Scientist: The target is a DUF2175 domain-containing protein from Sulfolobales.

Target sequence: MSRPQTKWNCGLCGKPIYWDELFTFMSNKAVVHYTCFKEKASSTSKVDKDVMKVILDSLEDELNKIVVYKQRLSKVNDEEIKKVLDQTEKDAEKNAALFTRLVEKMSNVLG

Starting binder: NAVLRELLEAAENFLRNVRANYPDVKVDVKAYEEAPEEASEAGLRRLIFGEDPGSKDPIVFSFRLMRLLDKFPLEIQLVILERVISILRRAIAQ

Predicted structure:
């Protein structure tokens, strides 16, 4: 099977999401390119540009952590180390959800 | 239960997207039966009903579900999704 894309088309731009791209899940259950989410959140922001940038940068950090910890988990066999890395990735997922919802609250990204 | 319905909608969206983008992929129940315990009925119930309160947020659930699915080929992902949906539908009916 070819791996040119994930199972998702972006809910904002309609184009495929490729497995090497950052994405988030929105509260309306759409999956979106992080770049599309950032662009629309910034252009429809209800708060100052600098404040929105802080929220979006924080979200990006958590999305990147998910990717990084997934990679680290694949390199480790020790059960105790894997448990800590696994929990850390789970925490990043919770944080990504919090920041995604915060962006949704402080912009019109949902429409 | 409104929370369970939110999770069900998320899982149904996963399945809808796989079917739309990969319409020729068929379930492989035999391969699924050999999958690790985390994909078993018990494992899926922990994913859905586990102790982590964040797991009830459909955004968190979606990340967790994708993390599980990404470990398997699409033929197994389809089985997992059908089982997750079945578990959620049964829980809602109770």

Colleague: Every structure and every effect on binding here is a computed prediction, not a measurement.

Scientist: Would you expect N21L with R64D to help this binder engage the target?

Colleague: No, they should hinder engagement badly. In binder helix 1, Leu21 still touches target Lys7 but cannot keep asparagine's hydrogen bond to its backbone. In helix 4, Arg64's salt bridge with target Glu93 gives way to an aspartate facing that same acid. Repulsion is plausible, but either mutation could be responsible.

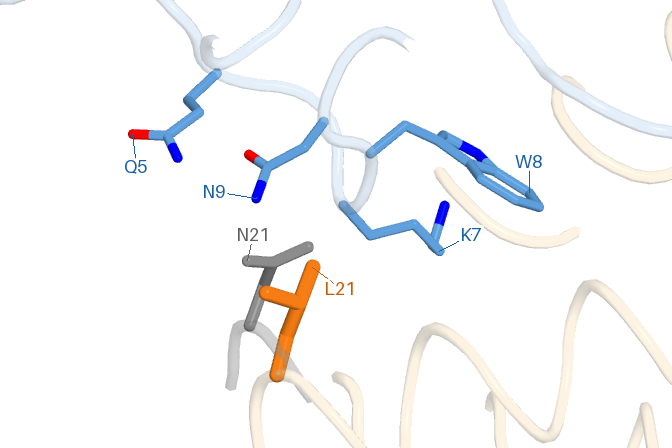
N21L near target Lys7, Trp8 and Asn9, with the old side chain gray, the new one orange and target residues blue. Throughout, dashed lines are the polar contacts of just the one model drawn; the discussion ignores those that don't recur across predictions.

Scientist: If Y22W were made in the starting template, would binding suffer?

Colleague: No, it is predicted to hold steady. The binder's loop tryptophan stays against target Lys7 but loses tyrosine's hydrogen bonds to the backbone of target Gln5 and Thr6, so those seem dispensable. The template stays.

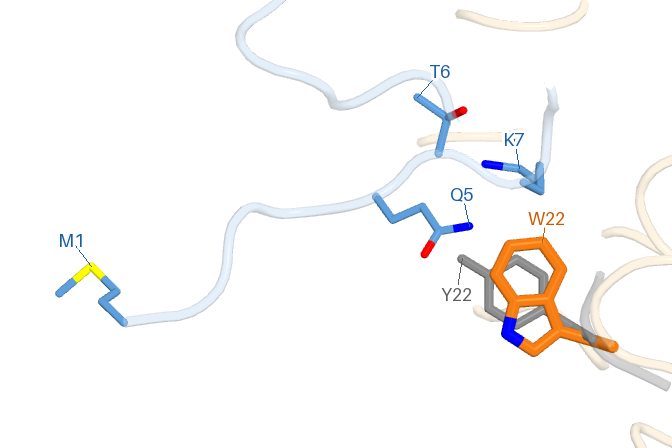
Y22W near target Gln5, Thr6 and Lys7.

Scientist: Does E6L make the binder–target association less stable?

Colleague: Yes, the modelled association becomes less stable. Glu6, in binder helix 1, forms a salt bridge with target Lys29. Leucine only grazes that lysine, and binder Pro58 loses touch with it too. The negative charge probably matters.

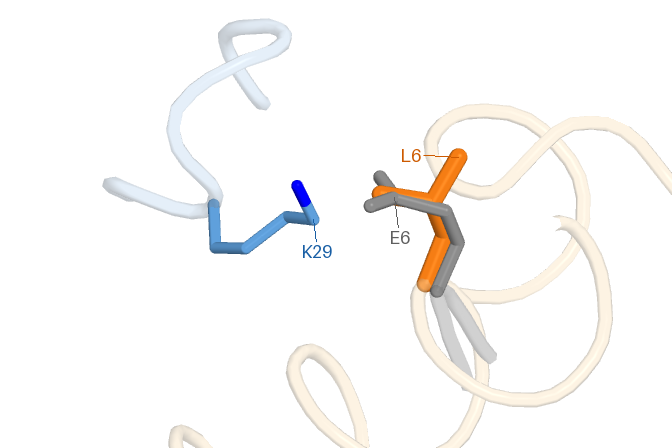
E6L beside target Lys29.

Scientist: What do D57E and R64Q do to binding?

Colleague: They weaken predicted binding greatly. In the binder's loop, Glu57 keeps aspartate's salt bridge to target Arg101. Binder Gln64 loses arginine's hold on target Lys90 and hardly reaches target Glu93. That is the more visible change, though the longer acid could also contribute.

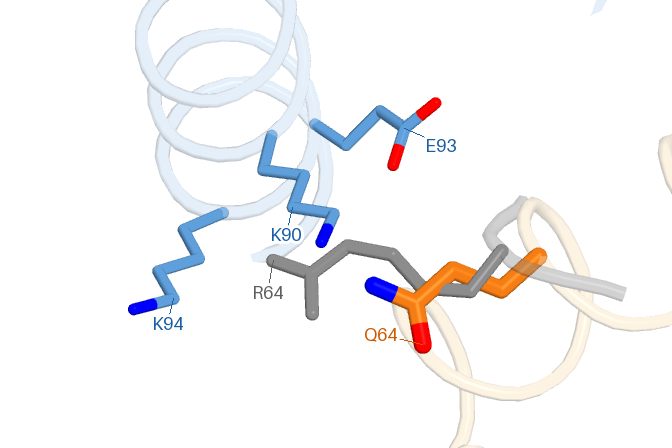
R64Q near target Lys90, Glu93 and Lys94.

Scientist: Would you expect P58D with V60W to help the binder engage?

Colleague: No, predicted engagement seems unaffected. In binder helix 4, Asp58 keeps proline's contact with target Lys29 and adds salt bridges to it and target Arg101, while Trp60 lies against target Lys94 as valine did. Binder Arg64 loses its contacts, perhaps cancelling any gain. Neither mutation is kept.

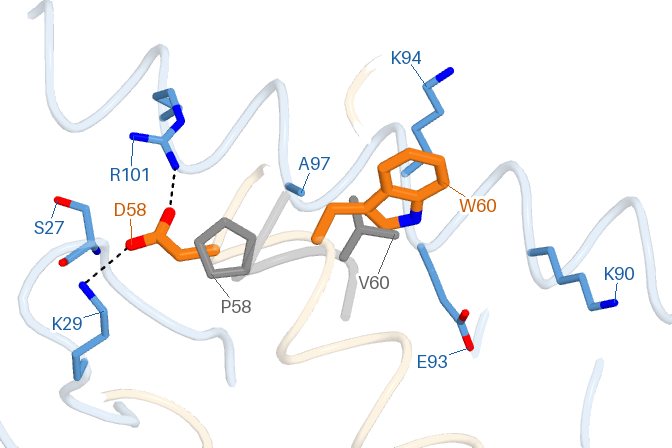
V60W and P58D near target Lys29, Lys94 and Arg101.

Scientist: If I59V were made, would binding suffer?

Colleague: Yes, predicted binding would suffer heavily. From binder helix 4, Ile59 reaches target Phe25, Met26, Ser27, Ala97 and Arg101. Valine, one carbon smaller, keeps only Phe25 and Ala97, suggesting that this site needs closely fitted nonpolar bulk.

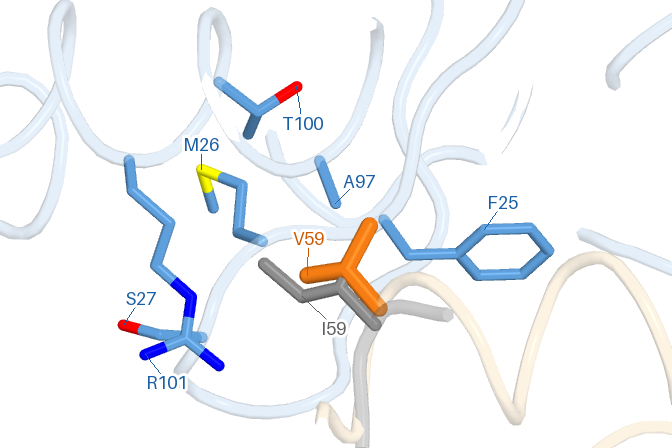
I59V among target Phe25, Met26, Ser27, Ala97 and Arg101.

Scientist: Does L74P make the association less stable?

Colleague: No, it is predicted to become more stable, and this design becomes the template. Neither leucine nor proline at the start of binder helix 5 makes steady target contact. Elsewhere, binder Val18 shifts from target Lys7 to Trp8, binder Asn21 gains a hydrogen bond to target Asn9, and binder Phe63 reaches target Phe23. Proline often suits a helix's first turn and may act indirectly by setting the backbone.

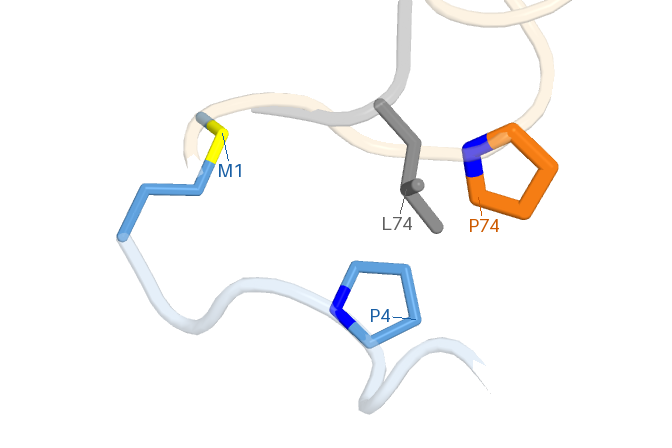
L74P with target Met1 and Pro4.

Scientist: What do N13Y and I59F do to binding?

Colleague: They weaken it in the prediction, so both are dropped. In binder helix 1, Tyr13 touches target Lys29 and Ala30 but gives up asparagine's hydrogen bond to the Lys29 backbone. Binder Phe59 trades target Thr100 and Arg101 for Thr24 and Ala96, and binder Phe63 loses some packing. The ring may crowd its neighbour, though the two mutations can't be separated.

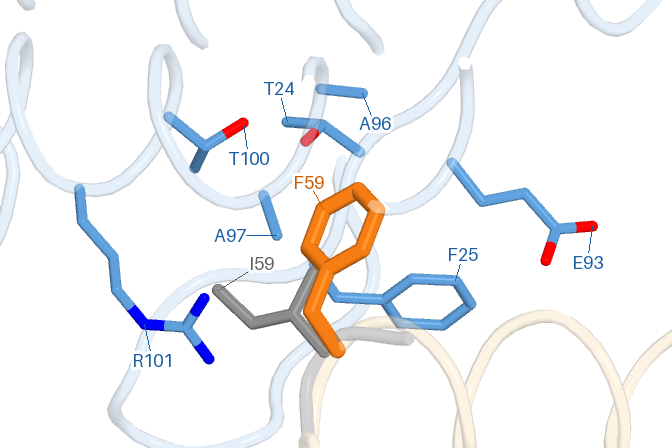
I59F among target Thr24, Phe25, Ala96, Ala97, Thr100 and Arg101.

Scientist: Would you expect N13A with Q77N to help engagement?

Colleague: Yes, they should help, and both join L74P in the template. Binder Ala13 still touches target Lys29, without the backbone hydrogen bond. In helix 5, Asn77 keeps glutamine's hydrogen bond to target Thr6. The binder's Phe72 backbone now bonds to that threonine too, while its Pro73 and Pro74 meet target Gln5 and Thr6, respectively. A shorter amide may let this loop approach, but neither mutation can take the credit alone.

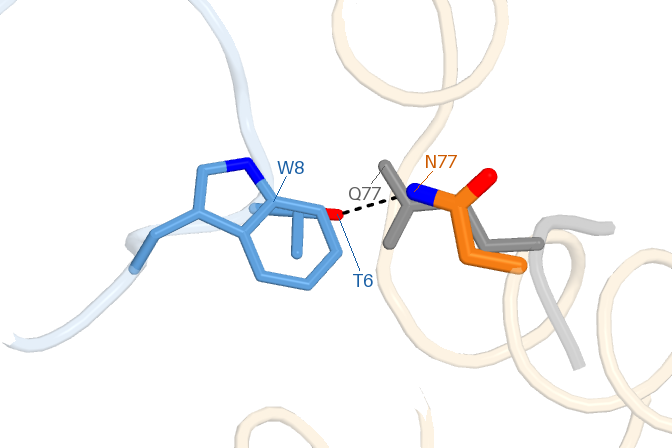
Q77N beside target Thr6 and Trp8.

Scientist: If E6W and L69F were made, would binding suffer?

Colleague: Yes, it is expected to suffer severely. Binder Trp6 loses the salt bridge and merely brushes target Lys29. In helix 4, Phe69 rests against target Trp8 as leucine did, but binder Asp70 loses its hydrogen bond to that tryptophan. The missing acid fits the E6L result, though Phe69 may share the blame.

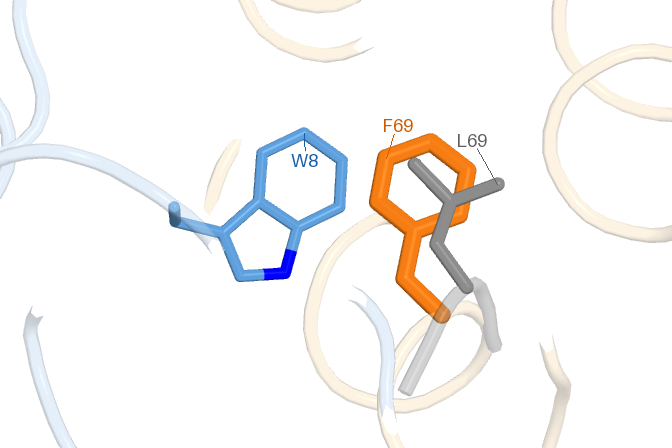
L69F beside target Trp8.

Scientist: Do N17Q and D70S make the association less stable?

Colleague: No, computed stability is about the same. In binder helix 1, Gln17 preserves asparagine's contact with target Trp8 and its hydrogen bond to the target Asn9 backbone. In helix 4, Ser70 stays by target Pro4 but drops aspartate's hydrogen bond to Trp8, which seems expendable here. The template is unchanged.

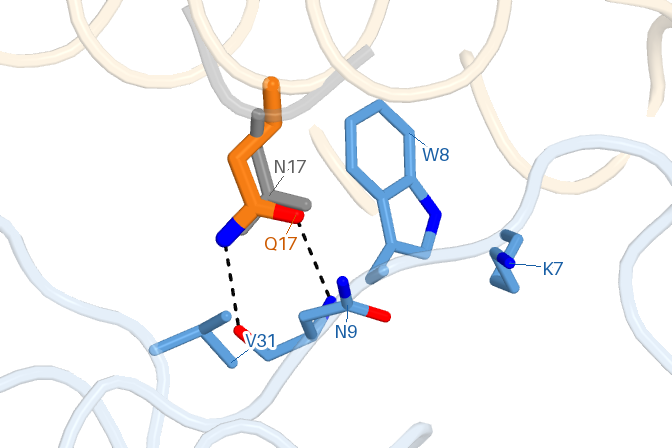
N17Q near target Trp8 and Asn9.

Scientist: What does E6R do to binding?

Colleague: It sharply weakens predicted binding. Binder Arg6 finds no lasting partner, and binder Glu9 also loses its salt bridge to target Lys29. A positive charge probably disrupts the acidic patch that receives this lysine.

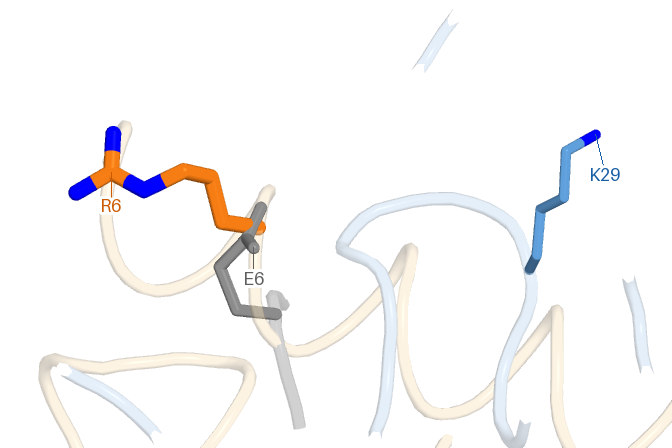
E6R with target Lys29.

Scientist: Would you expect F63Y with R67E to help engagement?

Colleague: No, they should hinder it greatly. Both lie in binder helix 4. Tyr63 hydrogen bonds to target Thr24 and the Phe23 backbone but loses phenylalanine's packing with target Leu63 and Ala96. Glu67 forms a salt bridge with target Lys70, which arginine only touched, yet sits near target Glu93. A hydroxyl in a greasy pocket or charge repulsion could outweigh the new bonds.

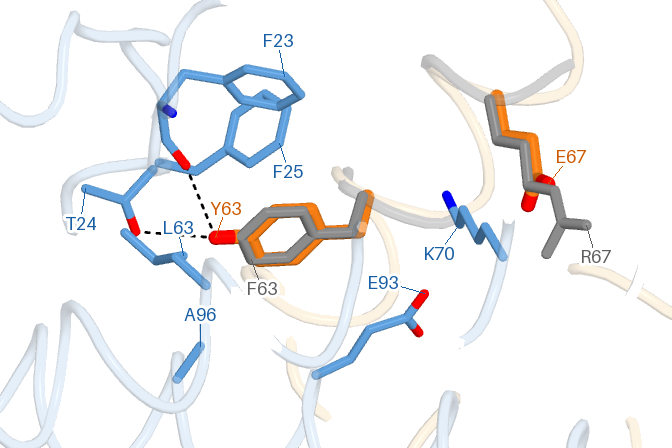
F63Y and R67E among target Phe23, Thr24, Leu63, Lys70 and Glu93.

Scientist: If E6K and V18T were made, would binding suffer?

Colleague: Yes, modelled binding would suffer badly. Binder Lys6 leaves target Lys29 and ends up near another positive residue, target Arg101. Also in helix 1, the more polar Thr18 scarcely meets target Trp8, which valine lay against. Either change could cost something.

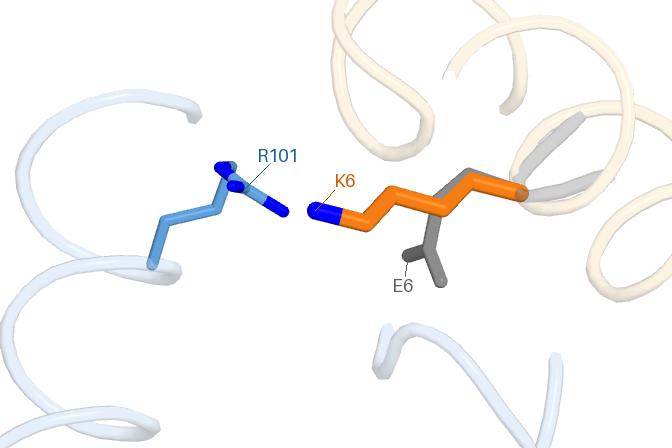
E6K near target Arg101, with the old binder laid onto the new pose.

Scientist: Does E6K alone make the association less stable?

Colleague: Yes, it is predicted to be far less stable. Binder Lys6 has no persistent target contact, and binder Pro58 again parts from target Lys29. Swapping the acid for lysine is enough for a large loss without V18T.

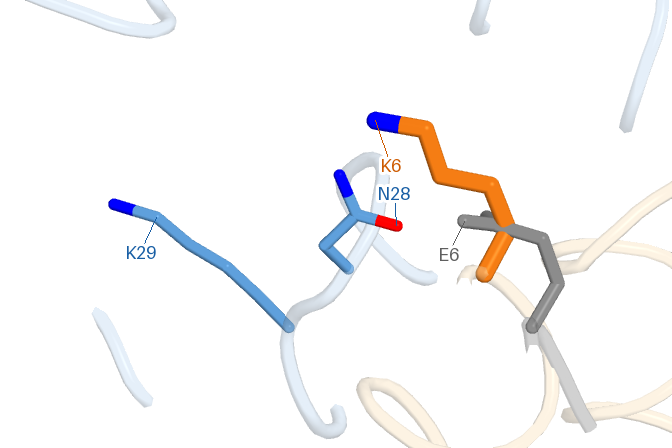
E6K with target Asn28 and Lys29.

Scientist: What do E6G and S62I do to binding?

Colleague: They weaken predicted binding drastically. Glycine removes the binder's Glu6 partner for target Lys29, and isoleucine adds bulk in helix 4 where Ser62 meets target Phe25. The binder can't be placed reliably, so there are no new contacts to explain the result.

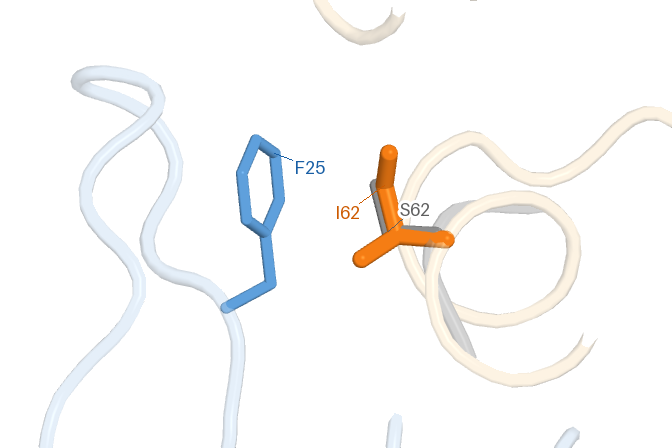
S62I with target Phe25.

Scientist: Would you expect F14L with R64Y to help engagement?

Colleague: No, engagement is predicted to stay much the same, so neither is kept. In binder helix 1, Leu14 retains phenylalanine's contact with target Trp8 but not Phe25. Binder Tyr64 loses the salt bridge yet lies against target Lys90 and Glu93. Since aspartate and glutamine lost that packing, reach may matter more than positive charge here, though each came with another mutation.

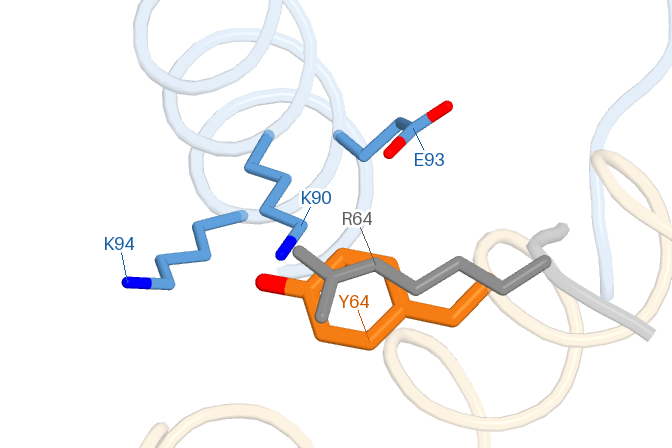
R64Y near target Lys90, Glu93 and Lys94.

Scientist: Which design is best overall?

Colleague: The template carrying N13A, L74P and Q77N. Its predicted binding is far better than the start's, and its modelled interface is confident.

Final binder: NAVLRELLEAAEAFLRNVRANYPDVKVDVKAYEEAPEEASEAGLRRLIFGEDPGSKDPIVFSFRLMRLLDKFPPEINLVILERVISILRRAIAQ

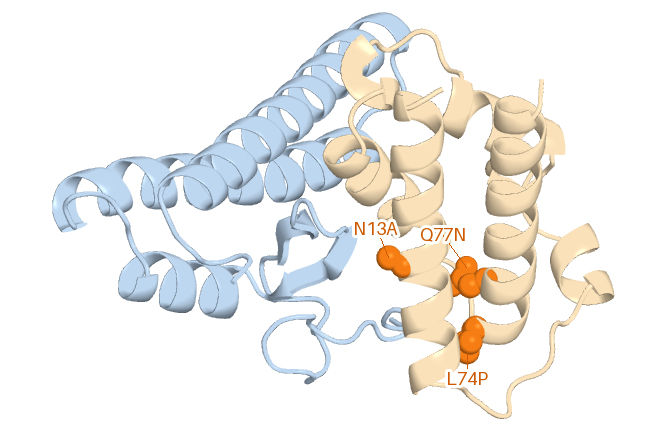
The final complex, with the target pale blue, the binder pale orange and side chains that differ from the start as orange spheres.

Scientist: What does this target want from a binder?

Colleague: The predictions favor an acid at binder position 6, joining Glu9 at target Lys29. Every design replacing Glu6 fares worse, and a positive charge there is especially costly.

They also favor a closely fitted nonpolar core in binder helix 4: isoleucine at 59 against target Phe25 and Ala97, and probably phenylalanine at 63 among target Phe23, Phe25, Leu63 and Ile66. Avoid valine at 59. Phenylalanine at 59 and tyrosine at 63 are suspect, though seen only in pairs. Binder position 64 seems to need a large side chain spanning target Lys90 and Glu93, so be wary of aspartate or glutamine.

At the edge, the predictions favor binder Pro74, and Ala13 together with Asn77, in a design that brings the loop before helix 5 against target Gln5 and Thr6. Extra hydrogen bonds or salt bridges alone are no guide to better predicted binding, particularly when existing packing is lost.